Student: This site seems to ask two things of a binder at once. It has an exposed greasy patch of proline, leucine and tryptophan, which wants to be covered by nonpolar or aromatic side chains, and beside it sit several arginines, which want negative charge. The target is a polyketide cyclase / dehydrase and lipid transport protein from Actinomycetes, possibly one domain of it, and the binder is a small helical protein of 91 residues.
Target sequence: MIELASATHFSSAPPSDFFARWIDHSSWAEWDPDTEWVSVEGPVREGALGVMKPRGGPKVKFEIFECEQDRVYTDVSRMPGTKLTFRHSVTPVEGGSEVAIRVWLEGPLSRLWARTAFKDFDVGAISSLDRLVALVEAEAEAEAKAKTDAPAPTPTPAQK
Starting binder: SDDEKEALKAEIYELIEELEAEADGGNPRLAALLRMIRSIVENNPNISEESLRDLIAILRFVREAIEENEADLEDEFYDQLIDLLRRLQSS

Structure prediction before any mutation:
């Protein structure tokens, strides 16, 4: 096993907001700059099959391996001589959520894949996690304001 | 060492020759893959032992996959390996 990335990020947003983004595959390009598009056949659940088109590479078939409401989303992709597992998870903590990713390769060509196609993969993966958290927090903040009966989402220049 | 690199290159050429029979049987993507591997070895006199072992690993994996006749050997399989080799040449 070769670990490509492992990172965590605290967020004030609830776990459900992150899980909602993971199962909304058409939205992945909004926060993952390495993704052109993602498509999943039928309902999003464990065993569902999909195709992902990365920037600068051929399409990759994947399977949803874990899909537990508001906790974990894991996809598995098979390439020649390696299996890529991308685990996304979220845990409720005081004040919000701890959002985590763990990505690894398994198989006889994994070392070659790691130092070529997945060279510096952690840099891109951490950036995508940071962008996801920022996007989700902006949406959760707007929703929280609506719930406290702040009826006008007024853009306040001093907040930016 | 030079002796170790020579042994690794000899193994690469043996594996290529073994697979060329399958390529001649109408597998043009396999033929393209073998041409790329041969070119990498021939055009990089200072190629590392690590890279030579990577090429051997690819060749052995492809041989095993062909013997098993798995669905992984469709166009996507070869396209992904060829892309991987292009990345290896660029690094």
């Amino acid at each position: 096993m070769i670990e490509l990335a492992s990172a965590t990020h605290f967020s004030s947003a609830p776990p459900s907001d992150f899980f909602a983004r993971w199962i909304d595959h058409s939205s992945w390009a909004e926060w993952d700059p390495d993704t052109e598009w993602v498509s999943v056949e039928g309902p999003v659940r464990e065993g569902a099959l999909g195709v992902m088109k990365p920037r600068g590479g051929p399409k990759v078939k994947f399977e949803i391996f874990e899909c537990e409401q508001d906790r974990v989303y894991t996809d598995v992709s098979r390439m020649p001589g390696t299996k890529l597992t991308f685990r996304h998870s979220v845990t409720p903590v005081e004040g919000g959520s701890e959002v985590a990713i763990r990505v690894w390769l398994e198989g006889p060509l994994s070392r070659l894949w790691a130092r070529t196609a997945f060279k510096d993969f952690d840099v891109g993966a951490i950036s995508s996690l940071d962008r996801l958290v920022a996007l989700v927090e902006a949406e959760a903040e707007a929703e929280a304001k609506a719930k406290t009966d702040a009826p006008a989402p007024t853009p306040t220049p001093a907040q930016k | 060492s030079d002796d170790e690199k020579e042994a690794l290159k000899a193994e690469i050429y043996e594996l290529i020759e073994e697979l060329e029979a399958e390529a001649d049987g109408g597998n043009p993507r396999l033929a393209a893959l073998l041409r790329m591997i041969r070119s990498i070895v021939e055009n990089n006199p200072n190629i590392s032992e690590e890279s030579l072992r990577d090429l051997i690993a690819i060749l052995r994996f492809v041989r095993e996959a062909i013997e098993e006749n798995e669905a992984d050997l469709e166009d996507e399989f070869y396209d992904q390996l060829i892309d991987l080799l292009r990345r290896l040449q660029s690094s």
How far can I trust what you tell me about changes to it?

Tutor: Every structure and every outcome here is computed, so a "better" design is one predicted to bind better, not one measured to do so. We compare each design with the incumbent, the best so far, which at first is the starting binder. Its helices 3 and 4 do the touching.

Student: Take D54E with L81F. On helix 3, the binder's D54 packs on the target's L112 and forms a salt bridge with its R115. On helix 4, L81 packs on the target's P80. How does this pair look for binding?

Tutor: Poor; binding is predicted to deteriorate, so the incumbent stays. Yet E54 keeps the salt bridge to R115 and the packing on L112, and F81 touches L109 as well as P80. The contacts don't explain the loss, and the two mutations can't be separated.

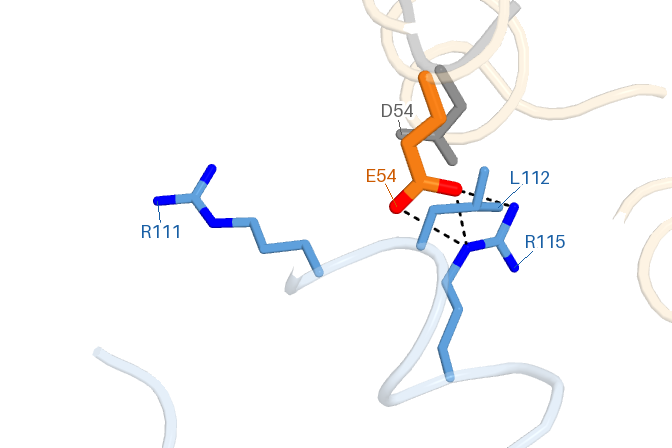
Close-up of D54E, with the old side chain in gray, the new one in orange and the target's R111, L112 and R115 in blue. Each close-up shows one of several predicted models, with close polar atoms joined by dashes; the discussion ignores those that don't recur across predictions.

Student: Next, L81G and R87Q, both on helix 4. L81 covers P80, while the binder's R87 hydrogen-bonds to the backbone of the target's G56 and packs on T116 and A117. If both were made, would binding to the target be expected to suffer?

Tutor: Yes, it is expected to suffer badly, and the incumbent stays. G81 hardly reaches P80, and Q87 keeps only A117. Q80 gains a hydrogen bond to the backbone of K59, but F61 loses P108 and L88 loses T116. Probably glycine, with no side chain, leaves the proline uncovered, while glutamine is shorter than arginine and lacks its charge.

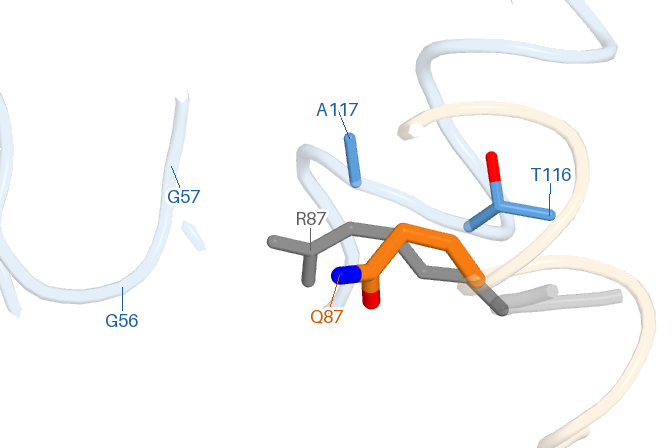
Close-up of R87Q beside the target's G56, G57, T116 and A117.

Student: What about D54E, D83E and L84F together? D54 has the contacts you know, D83 lies at the edge near the target's P58, and L84, in the middle of helix 4, packs on L112 and W113. Relative to the incumbent, would you expect this to raise or reduce binding?

Tutor: Reduce it, most likely, and by a large predicted margin; the incumbent stays. The model can't place this binder reliably, so there are no new contacts to read. One possibility is that phenylalanine is too bulky at 84, but all three mutations lengthen or enlarge a side chain, and any of them could contribute.

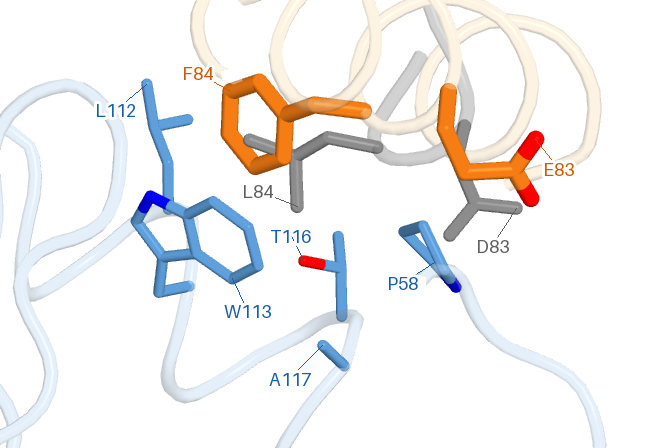
Close-up of L84F and D83E near the target's P58, L112, W113, T116 and A117.

Student: Now D54Q with Q80W. D54 gives up its charge, and Q80, which packs on P80 from helix 4, becomes a large aromatic. Is the binder predicted to become less sticky toward the target?

Tutor: No, it is predicted to be about equally sticky, so the incumbent is kept. The binder shifts on the target. W80 packs on P58, P80 and W113, while Q54 hydrogen-bonds to the backbone of P108 and touches L109. E64 and E68 gain salt bridges with the target's R78 and K61, but E50 loses R115 and I58 loses L112. The new contacts may simply offset the lost ones.

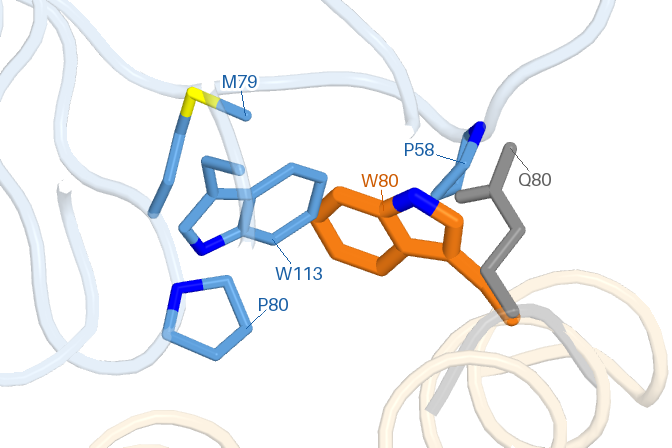
Close-up of Q80W, the old binder laid onto the new pose, with the target's P58, M79, P80 and W113.

Student: F61L and L84F trade a leucine and a phenylalanine between helices. F61, on helix 3, packs on P80, G81, P108 and L109, and L84 on L112 and W113. Is this variant predicted to gain or lose affinity compared with the incumbent?

Tutor: It is predicted to lose affinity, and the incumbent stays. The binder settles differently: L61 now meets L112, W113 and T116, while F84 meets P80, G81 and L109. The two positions have swapped partners, perhaps because the aromatic ring favors the proline side wherever it is mounted. The swap seems to cost more than it returns.

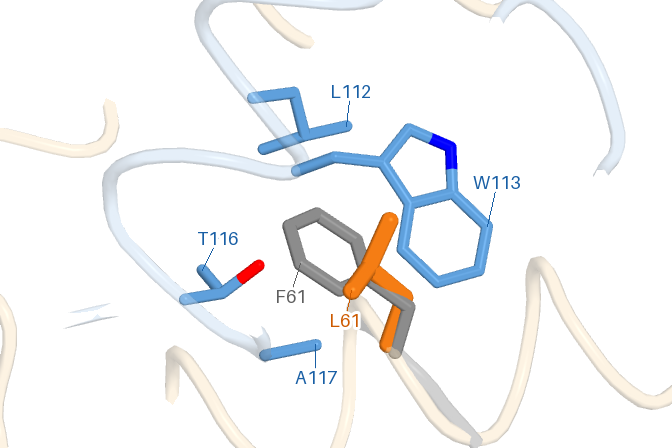
Close-up of F61L, the old binder laid onto the new pose, with the target's L112, W113, T116 and A117.

Student: Then L84A with S91Q. L84 still packs on L112 and W113, and S91, in the loop at the end of the chain, has no steady contact. Is predicted binding worse or better with these?

Tutor: Better, by prediction, and this design becomes the incumbent. A84 packs on W113 and T116, Q91 hydrogen-bonds to the backbone of R115, and Q80 now reaches W113. Likely reasons are that a small residue suits position 84 and that the longer, polar glutamine reaches what serine can't, though nothing tells us how much each adds.

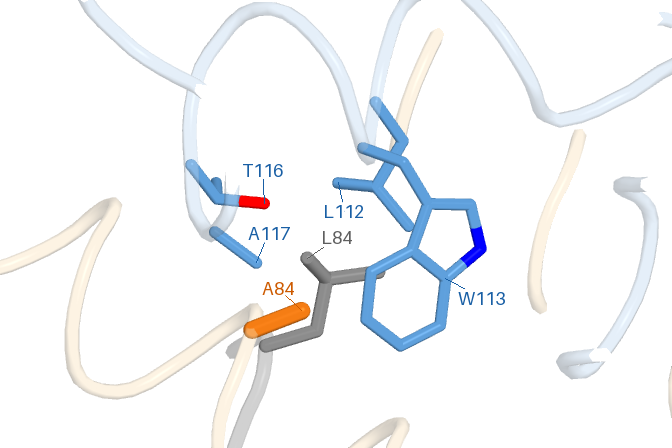
Close-up of L84A beside the target's L112, W113, T116 and A117.

Student: On that new incumbent, consider D54E and I58W. D54 now forms salt bridges with both R111 and R115, and I58, one turn along helix 3, packs on L112. How does the pair look for binding?

Tutor: Very poor; binding is predicted to deteriorate sharply, and the incumbent stays. Again the model finds no placement it trusts, so the contacts can't be compared. Tryptophan is much larger than isoleucine and may not fit against L112, but D54E is present too.

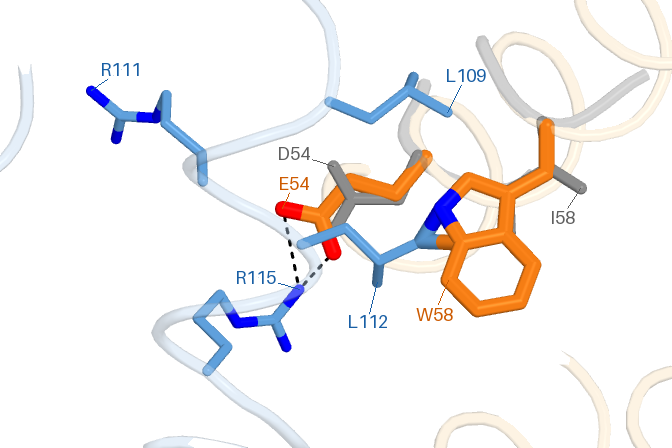
Close-up of D54E and I58W with the target's L109, R111, L112 and R115.

Student: E50D, F61Y and F77Y come next. E50, on helix 3, packs on R111 and R115. F61 covers P80, G81, P108 and L109, and F77, on helix 4, covers P80. Would binding to the target be expected to suffer?

Tutor: No, it is predicted to improve, and this design is the new incumbent. D50 forms a salt bridge with R111, and its backbone hydrogen-bonds to that arginine too. Y61 keeps P80, G81 and L109 but drops P108, while Y77 spreads onto R78 and M79 as well as P80. Q91 also gains a hydrogen bond to R115 itself. Tyrosine probably helps by staying aromatic while adding a polar end, but the three mutations share the credit.

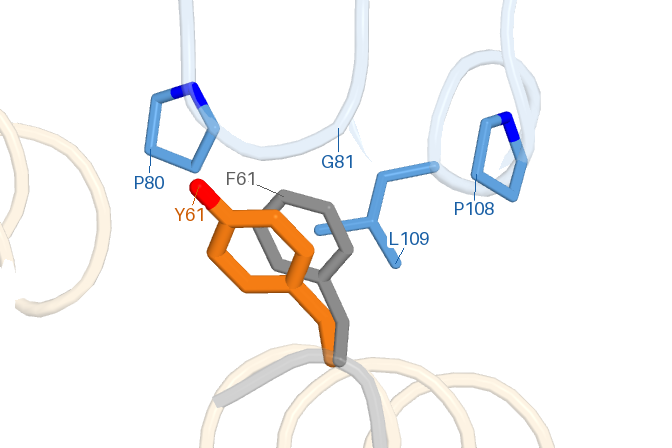
Close-up of F61Y beside the target's P80, G81, P108 and L109.

Student: What if both tyrosines go, as Y61T and Y77L? Y61 packs on P80, G81 and L109, and Y77 on R78, M79 and P80. Relative to the incumbent, is binding predicted to rise or fall?

Tutor: Fall, most likely, and the predicted drop is large, so the incumbent stays. T61 keeps only L109 and L77 only P80. Elsewhere D54 loses L112, Q80 loses its hydrogen bond to the backbone of K59, and Q91 loses R115. Neither replacement has an aromatic ring to spread over this surface, which is the likely cause.

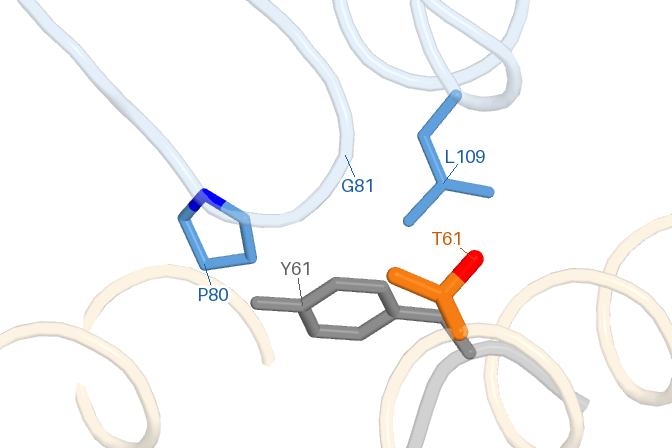
Close-up of Y61T beside the target's P80, G81 and L109.

Student: Now three on helix 4: D83A, A84T and R87Q. D83 packs on P58, A84 on L112, W113 and T116, and the binder's R87 still holds the backbone of G56 and packs on T116 and A117. Is the binder predicted to be less sticky with these?

Tutor: Yes, less sticky, according to the prediction, and the incumbent stays. A83 loses P58. T84 hydrogen-bonds to T116 and keeps L112 and W113. Q87 hydrogen-bonds to the backbone of T116 and A117 but lets go of G56, and Q91 loses R115. The shorter glutamine probably can't span to G56, though the other two mutations may matter as well.

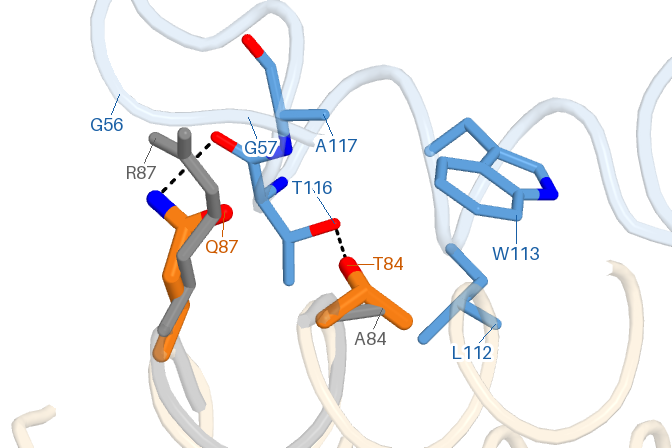
Close-up of A84T and R87Q with the target's G56, G57, L112, W113, T116 and A117.

Student: I66F and Q89A are different. I66 is on helix 3 and Q89 on helix 4, and neither has a steady contact with the target. Is the variant predicted to gain or lose affinity?

Tutor: It is predicted to gain affinity, and it becomes the incumbent. F66 and A89 don't touch the target either, so the contacts give no reason. An effect within the binder itself is possible, but nothing here shows it.

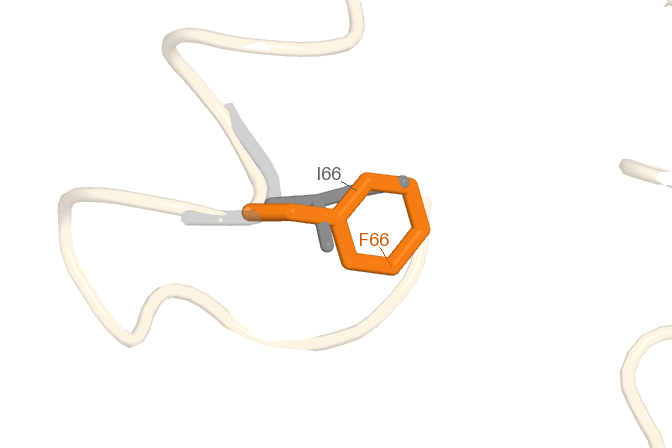
Close-up of I66F, with no target residue close enough to be drawn.

Student: Here are two more that sit away from the target: D3A on helix 1 and D72A in a loop. Is predicted binding worse or better?

Tutor: Neither; it is predicted to stay about the same, and the incumbent is kept. A3 and A72 still touch nothing on the target, so losing these two charges apparently matters little.

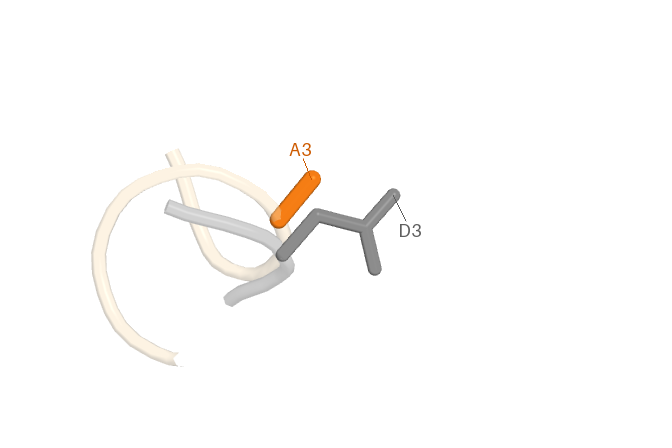
Close-up of D3A, with no target residue close enough to be drawn.

Student: Try S51D with D79M. S51, on helix 3, only grazes the target's R115, and D79, on helix 4, packs on P58. How does that look for binding?

Tutor: Poor; binding is expected to deteriorate, and the incumbent stays. D51 does form a salt bridge with R115, but Q91 loses its hydrogen bond to that same arginine, and M79 has no steady contact where D79 met P58. Perhaps the new acid merely replaces one R115 partner with another, while the P58 contact is lost outright.

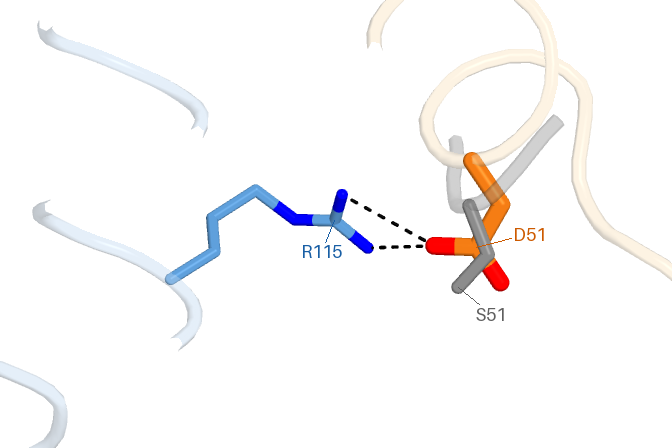
Close-up of S51D beside the target's R115.

Student: And G26D, I40M and Y77Q? G26, in a loop, and I40, on helix 2, are clear of the target, while Y77 packs on R78, M79 and P80. Would binding be expected to suffer?

Tutor: Yes, it is predicted to suffer, and the incumbent stays. Q77 keeps only P80. Y61 gains a hydrogen bond to the backbone of G81, but Q80 loses the backbone of K59, A84 loses T116 and Q91 loses R115. D26 and M40 still touch nothing, so the lost aromatic ring at 77 is the likeliest cause, though not a proven one.

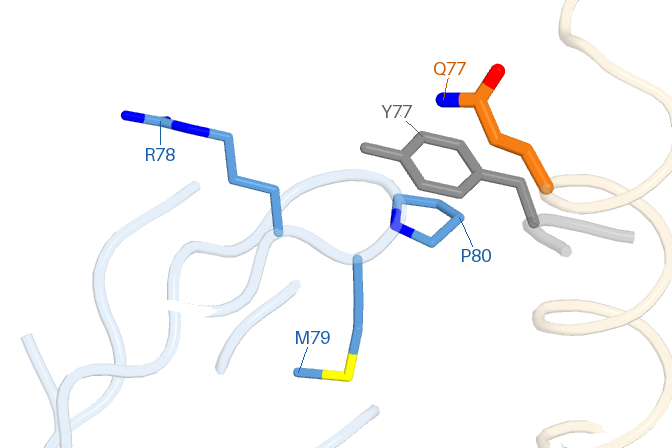
Close-up of Y77Q beside the target's R78, M79 and P80.

Student: What about E4I, R53A and R87T? E4, on helix 1, is clear of the target, R53, on helix 3, barely meets R111, and R87 has its usual hold on G56, T116 and A117. Would you expect binding to go up or down?

Tutor: Down, most likely, by prediction, so the incumbent stays. T87 packs only on T116, Q80 loses P58 and the backbone of K59, and D83 loses P58. I4 and A53 change little at the interface, so suspicion falls on threonine being too short to do arginine's work.

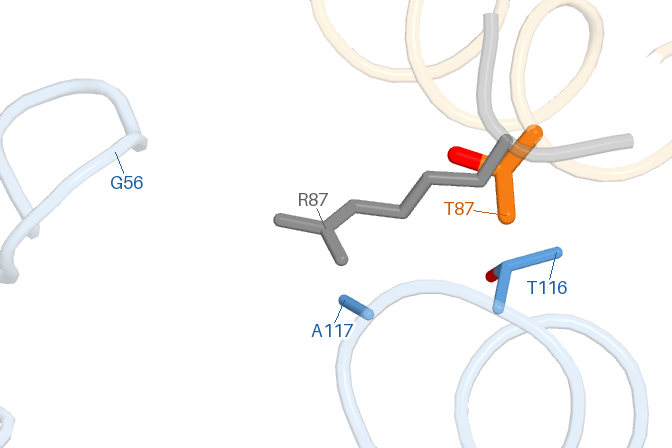
Close-up of R87T beside the target's G56, T116 and A117.

Student: So which design ends up on top?

Tutor: The one that brings in I66F and Q89A, on top of L84A, S91Q, E50D, F61Y and F77Y. It is predicted to bind far better than the starting binder, and its modelled interface is a confident one.
Best design: SDDEKEALKAEIYELIEELEAEADGGNPRLAALLRMIRSIVENNPNISEDSLRDLIAILRYVREAFEENEADLEDEYYDQLIDALRRLASQ

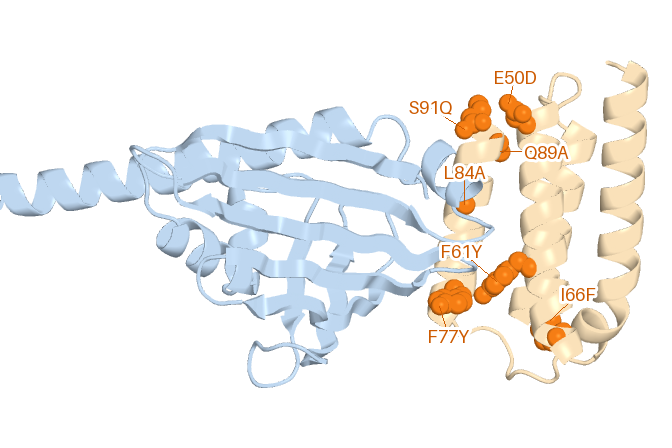
The whole final complex, with the target in pale blue, the binder in pale orange and the side chains that differ from the start as orange spheres.

Student: What, then, does this target want from a binder?

Tutor: The predictions favor acids on helix 3 facing the arginines: D50 pairs with R111, and D54 with R111 and R115. Every design with D54E is predicted to do worse, though always alongside other mutations, and an extra acid at 51 brings no gain in its one pairing. I58 should probably stay a modest nonpolar residue against L112.

Around P80, they favor aromatic side chains at 61 and 77, ideally tyrosine; leucine, threonine and glutamine all appear in designs predicted to be weaker. L81 should keep covering P80, since glycine there accompanies a severe predicted loss. Position 84 seems to want something small like alanine, because both designs with phenylalanine fall behind.

At the far end of helix 4, keep the binder's R87: glutamine and threonine both lose G56, and every design carrying them is predicted to be weaker. L88 covers L112 and T116, and Q91 reaches R115. Q80, D79 and D83 line the P58 edge, where the evidence is thinner; tryptophan at 80 is tolerated, but only with a shifted pose. Finally, stay humble about I66F and Q89A, whose predicted benefit the contacts can't explain.